Q: One residue stands out at this site on cobyric acid synthase, an enzyme of vitamin B12 synthesis: an aspartate with a glutamate on either side along the same helix, all three modelled in salt bridges with a single binder arginine. Here are the two chains.

Target: MLNVVVPVLPRISNHTDFDPLRLHPQVNLQFIGPGQAIPPADLIILPGSKSVRSDLNYLHNNGWDTAIDRHLRYGGKLMGICGGLQMLGEQVHDPLGLEGAAGSSAGFGLLAMSTVLEAEKQLRNVRGRLTLEDAEVSGYEIHAGVTTGPALEQAAVQLDDGRCDGAQSADGQVLGTYLHGLFESPAACSALLRWAGLANVQSVDYHALRERDIERLADLVEKHLDGPLLRELCGLEAN
Starting binder, 70 residues: SREKFLADARQAFVRMLREYQEIARGSDDGDEEIELLLRVGKRTIRLVLRPSDTDEEVAAQFLRAVEELR

How does the binder sit there?

A: The aspartate is the target's Asp219, its neighbours are Glu215 and Glu222, and the binder's arginine is Arg10. Both the structures and the outcomes discussed here are computed, so experiments might tell a different story. In the model, binder helix 1 lies along this acidic face and also places Phe13, Val14 and Leu17 against the target's Leu217, Ala218, Val221 and Ile214. Binder helix 2 adds Phe62, Leu63 and Val66 around Val221, His224 and Leu225. A binder loop reaches the target's Lys50. This starting design is the first lead.

Q: Take glycine 26 to tyrosine, on helix 1. The glycine only grazes the target's Leu123, Tyr140 and Ile142. What happens?

A: The variant outperforms the starting design in silico and becomes the current lead. Tyr26 now rests against the target's Leu123 and Tyr140, although contacts from Arg25 to Glu184 and from Asp55 to Leu217 are lost. A likely reason is that an aromatic side chain fills space that glycine leaves empty.

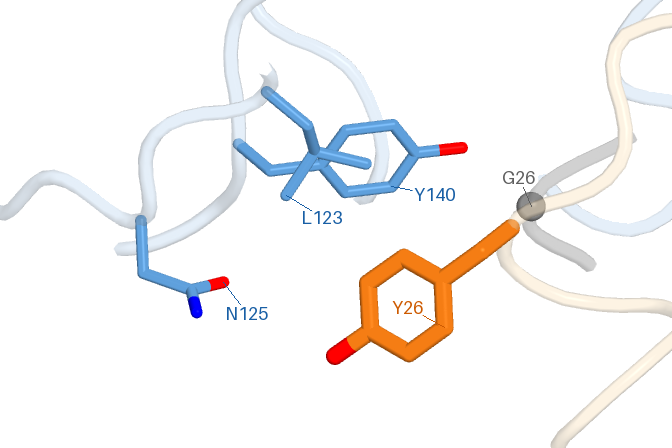
Glycine 26 to tyrosine, with the old side chain in gray, the new one in orange and the target's Leu123, Asn125 and Tyr140 in blue. Only one of the repeated predictions is pictured each time, with dashes for its possible hydrogen bonds; some don't hold up in repeat predictions, and the text doesn't count them.

Q: Now leucine 6 to isoleucine, on helix 1. The leucine touches the target's Glu222, Leu225, Asp226 and Leu230.

A: Predicted binding is essentially unchanged, so the lead stays. Ile6 keeps all those contacts except Leu230, while the binder's Arg2 and Arg70 gain hydrogen bonds to the target's backbone at Asp226 and Leu225. The two side chains are similar in size and greasiness, which probably explains the small effect.

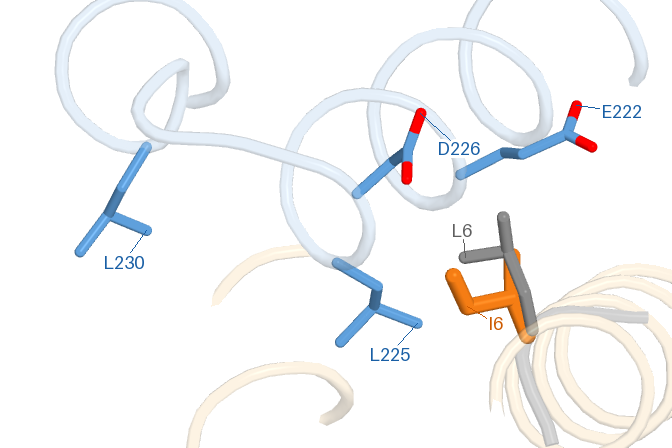
Leucine 6 to isoleucine, near the target's Glu222, Leu225, Asp226 and Leu230.

Q: On helix 2, what of glutamic acid 56 to aspartic acid? The glutamate forms a salt bridge with the target's Arg216 and leans on Leu217.

A: The replacement is predicted to be harmless, but no gain, and the lead is kept. Asp56 holds the salt bridge and gives up Leu217. Keeping the negative charge may be what counts here.

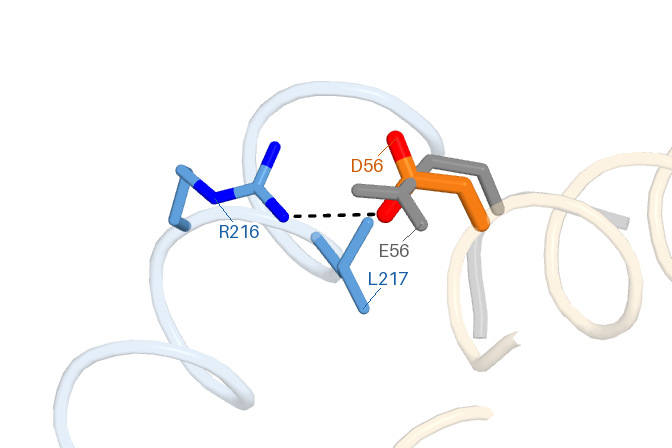
Glutamic acid 56 to aspartic acid, near the target's Arg216 and Leu217.

Q: Three replacements together: arginine 10 to asparagine, tyrosine 26 to valine, and glutamic acid 67 to valine. Arg10 has its three salt bridges, Tyr26 meets Leu123 and Tyr140, and Glu67 on helix 2 touches the target's Leu229.

A: This variant is far less likely to bind, by the model, and is dropped. Its placement on the target is too uncertain for new contacts to be read. Asparagine has no charge to offer the three acids, which may contribute, but the trio can't be untangled.

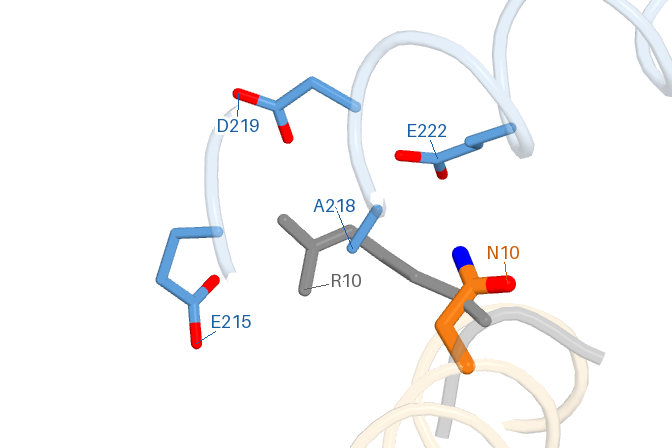
Arginine 10 to asparagine, laid onto the earlier design's pose, near the target's Glu215, Ala218, Asp219 and Glu222.

Q: Phenylalanine 62 to tyrosine, on helix 2? The phenylalanine sits against the target's Val221.

A: Predicted affinity holds level, and the lead doesn't change. Tyr62 still sits against Val221. The aromatic ring remains, and the added hydroxyl seems to be tolerated.

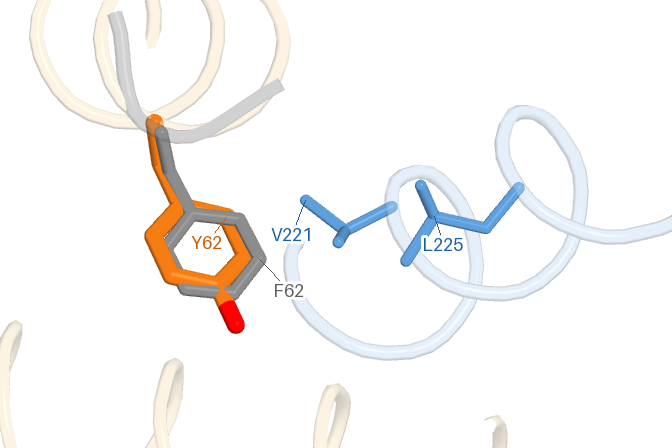
Phenylalanine 62 to tyrosine, near the target's Val221 and Leu225.

Q: Arginine 2 to glycine, near the start of helix 1. The arginine forms a salt bridge with the target's Asp226 and touches Leu230.

A: By the predictions this is neither helpful nor harmful, and the lead remains. Gly2 has no lasting contact of its own. The binder's Glu67 and Arg70 pick up contacts with Leu225, which may make up for the lost charge pair.

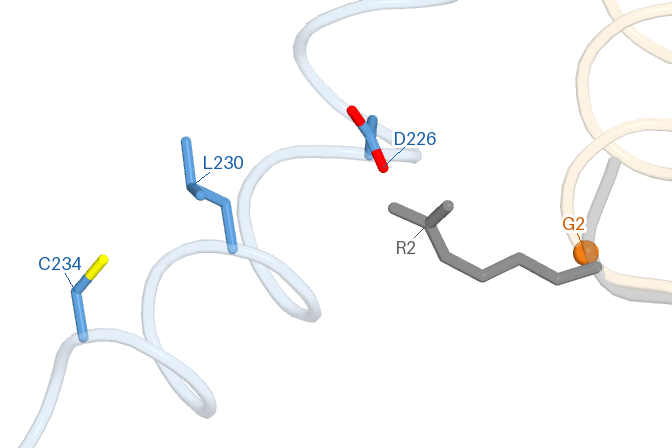
Arginine 2 to glycine, near the target's Asp226, Leu230 and Cys234.

Q: Back to position 6, this time leucine 6 to phenylalanine. The leucine has the same four neighbours as before: Glu222, Leu225, Asp226 and Leu230.

A: The variant performs on a par with the lead in silico and doesn't replace it. Phe6 keeps Leu225 and Asp226 but loses the other two, while the binder's Asp55 regains Leu217. A larger greasy side chain appears acceptable here.

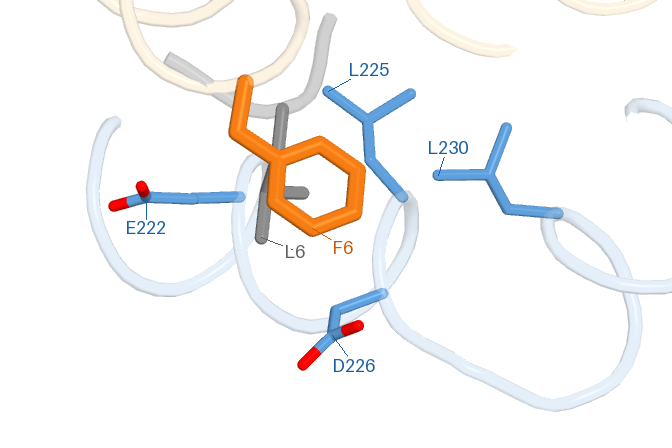
Leucine 6 to phenylalanine, near the target's Glu222, Leu225, Asp226 and Leu230.

Q: Another set of three: phenylalanine 5 to tyrosine, glutamic acid 22 to tryptophan, and aspartic acid 28 to glutamic acid. Phe5 touches the target's Leu230 and Leu233, Glu22 has no lasting contact in the lead, and Asp28, in the loop, lies near the like-charged Glu120.

A: Predicted affinity falls sharply, and the lead stands. The model gives no dependable placement, so the new contacts are unknown. Tyrosine does bring a polar group towards two leucines, but nothing here shows which replacement does the damage.

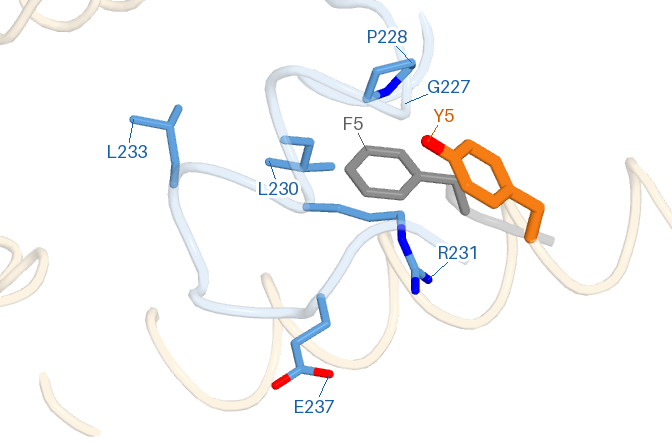
Phenylalanine 5 to tyrosine, near the target's Gly227, Pro228, Leu230, Arg231, Leu233 and Glu237.

Q: Leucine 17 to phenylalanine, on helix 1, where the leucine meets the target's Ile214?

A: It underperforms by a wide margin in silico and is not carried forward. The whole binder shifts, Phe17 finds no steady partner, and contacts from Gln21 to Ile214 and from Asp29 to Lys50 disappear. The bulkier ring probably doesn't fit where leucine does.

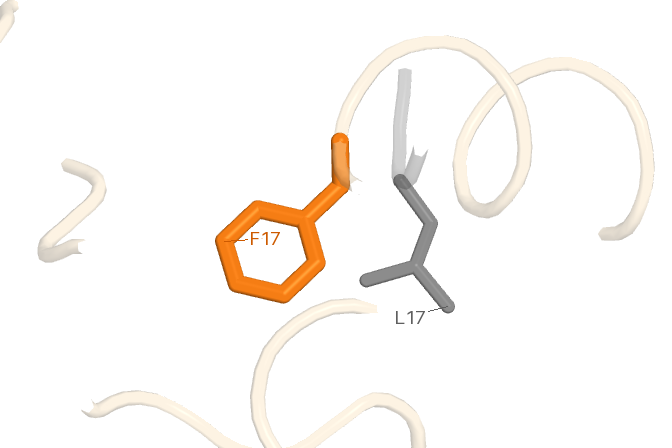
Leucine 17 to phenylalanine, with the old binder laid onto the new pose and no target residue close enough to be drawn.

Q: Arginine 2 to lysine, leucine 17 to lysine, and glutamic acid 67 to tyrosine, all at once. Arg2 pairs with Asp226 and touches Leu230, Leu17 meets Ile214, and Glu67 touches Leu229.

A: The combination is predicted to be very harmful, so the lead is unchanged. Again no trustworthy pose emerges. Lysine 17 would set a charge against greasy Ile214, a plausible problem, yet the three replacements are not separated.

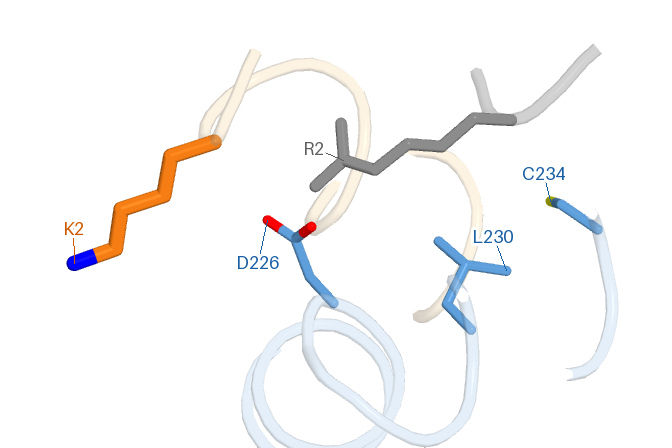
Arginine 2 to lysine, laid onto the earlier design's pose, near the target's Asp226, Leu230 and Cys234.

Q: Leucine 63 to arginine, on helix 2. The leucine contacts the target's Val221, His224 and Leu225.

A: Predicted binding is reduced, and the lead is retained. Arg63 keeps only His224. Elsewhere the binder's Asp31 gains His15, but Gln21 loses Ile214 and Asp29 loses its salt bridge with Lys50. A charged side chain likely suits this greasy patch less well.

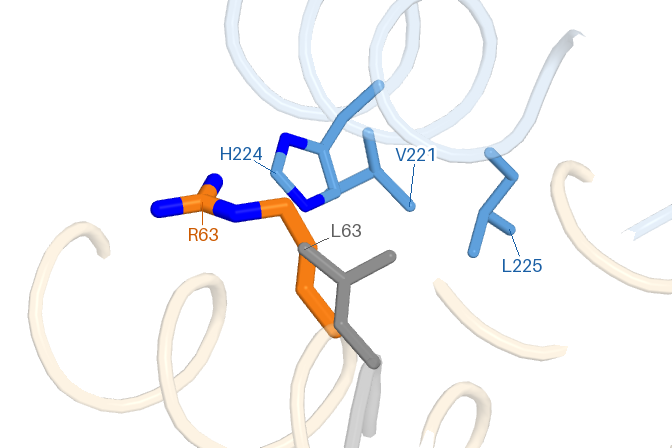
Leucine 63 to arginine, near the target's Val221, His224 and Leu225.

Q: What about arginine 2 to tyrosine, replacing the salt bridge with Asp226 and the contact with Leu230?

A: The model sees no real difference, and the lead stays put. Tyr2 hydrogen-bonds to Asp226 and to the backbone of Gly227, and touches Leu230, Arg231 and Cys234. These contacts may stand in for the lost salt bridge.

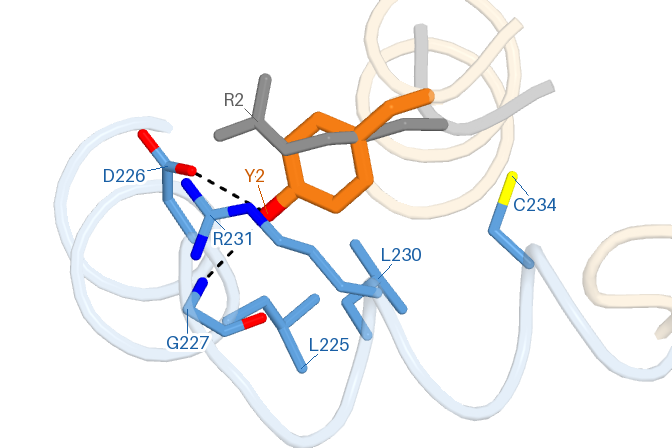
Arginine 2 to tyrosine, near the target's Leu225, Asp226, Gly227, Leu230, Arg231 and Cys234.

Q: Aspartic acid 29 to glutamic acid, in the loop. The aspartate forms a salt bridge with the target's Lys50.

A: This one is less likely to bind, by the model, and is set aside. Glu29 only brushes Lys50, even though Arg70 gains a hydrogen bond to the backbone of Leu225. The charge is the same, so the extra length is the likelier culprit.

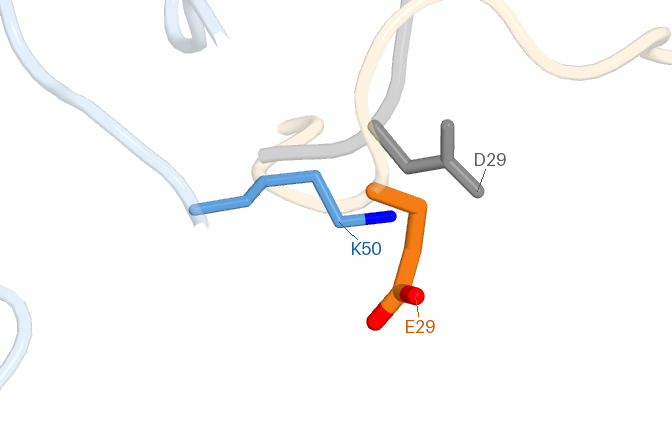
Aspartic acid 29 to glutamic acid, near the target's Lys50.

Q: Leucine 6 to isoleucine again, now with proline 51 to alanine and aspartic acid 55 to serine. Leu6 has its four neighbours, Pro51 in a loop grazes His15, and Asp55 on helix 2 lies near the like-charged Asp213.

A: The trio is predicted to be helpful and becomes the current lead. Ile6 again gives up only Leu230, Ala51 has no steady contact, and Ser55 just grazes Leu217. Arg2 gains a hydrogen bond to the backbone of Asp226, and Gln21 gains one to Arg210, while Asp29 loses its salt bridge with Lys50. Isoleucine 6 alone makes no difference earlier, so the gain probably needs one or both partners. Removing the repulsion near Asp213 is a candidate, but it isn't isolated.

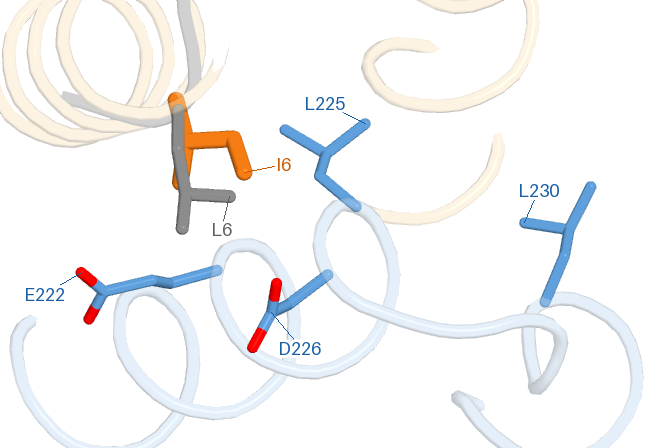
Leucine 6 to isoleucine, near the target's Glu222, Leu225, Asp226 and Leu230.

Q: On that lead, glutamine 21 to leucine, glutamic acid 67 to alanine, and arginine 70 to methionine. Gln21 hydrogen-bonds to Arg210, Glu67 grazes His224 and Leu225, and Arg70 hydrogen-bonds to the backbone of Leu225.

A: Predicted binding drops heavily, so the lead holds. The pose is too unsure to read contacts from. Leucine and methionine are poor substitutes for hydrogen-bonding side chains, which may matter, though the blame can't be divided.

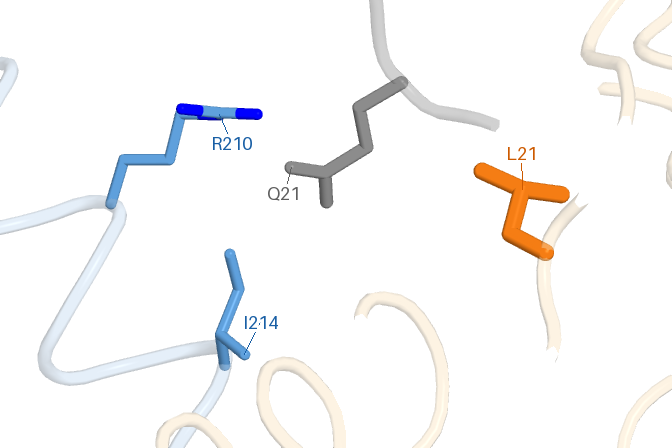
Glutamine 21 to leucine, laid onto the earlier design's pose, near the target's Arg210 and Ile214.

Q: And aspartic acid 28 to glutamic acid by itself? The aspartate touches the target's Ile142 and lies close to Glu120.

A: It underperforms the lead in silico and is not kept. Glu28 still touches Ile142 and gains a salt bridge with Lys121, and Asp29 recovers its own with Lys50. These contacts look favourable, so they don't explain the decline.

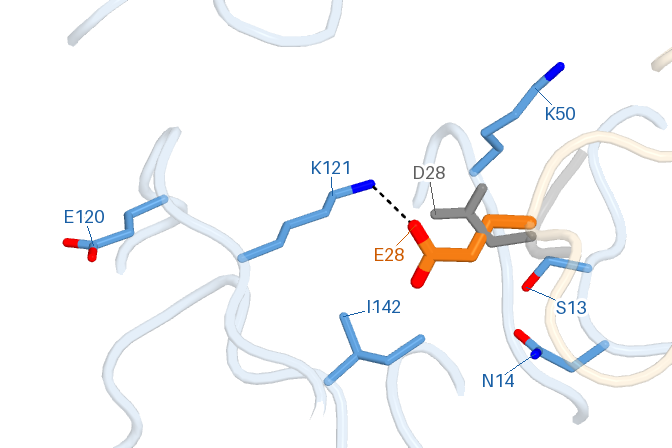
Aspartic acid 28 to glutamic acid, near the target's Ser13, Asn14, Lys50, Glu120, Lys121 and Ile142.

Q: Which design is best overall?

A: It is the lead with tyrosine 26, isoleucine 6, alanine 51 and serine 55, predicted to be far better than the starting design.

Final binder: SREKFIADARQAFVRMLREYQEIARYSDDGDEEIELLLRVGKRTIRLVLRASDTSEEVAAQFLRAVEELR

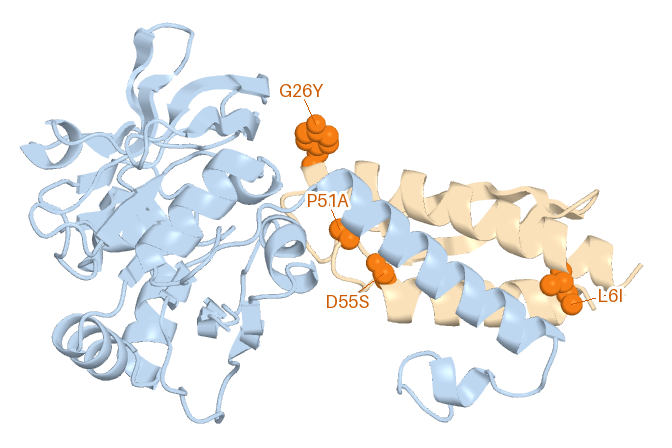
The whole final complex, with the target in pale blue, the binder in pale orange and the side chains that differ from the start as orange spheres.

Q: What does this target want from a binder?

A: The predictions favor a greasy stripe flanked by matched charges. Position 17 wants leucine against Ile214: phenylalanine fails alone, and lysine fails in company. Position 63 wants a greasy side chain for Val221 and Leu225, not arginine. Position 62 accepts either phenylalanine or tyrosine, and position 6 takes leucine, isoleucine or phenylalanine. At position 26, an aromatic side chain for Leu123 and Tyr140 is better than glycine.

Among the charges, position 56 needs an acid for Arg216, and either length serves. Positions 28 and 29 favor aspartate over the longer glutamate. Arg10 faces three acids and looks worth keeping, as do Gln21 and Arg70 with their hydrogen bonds, but those positions are tested only in groups. Position 2 is forgiving, since glycine and tyrosine do as well as arginine there. Avoid extra bulk at 17 and charge at 63, and be wary of an acid at 55 near Asp213, a caution that rests on a combined change.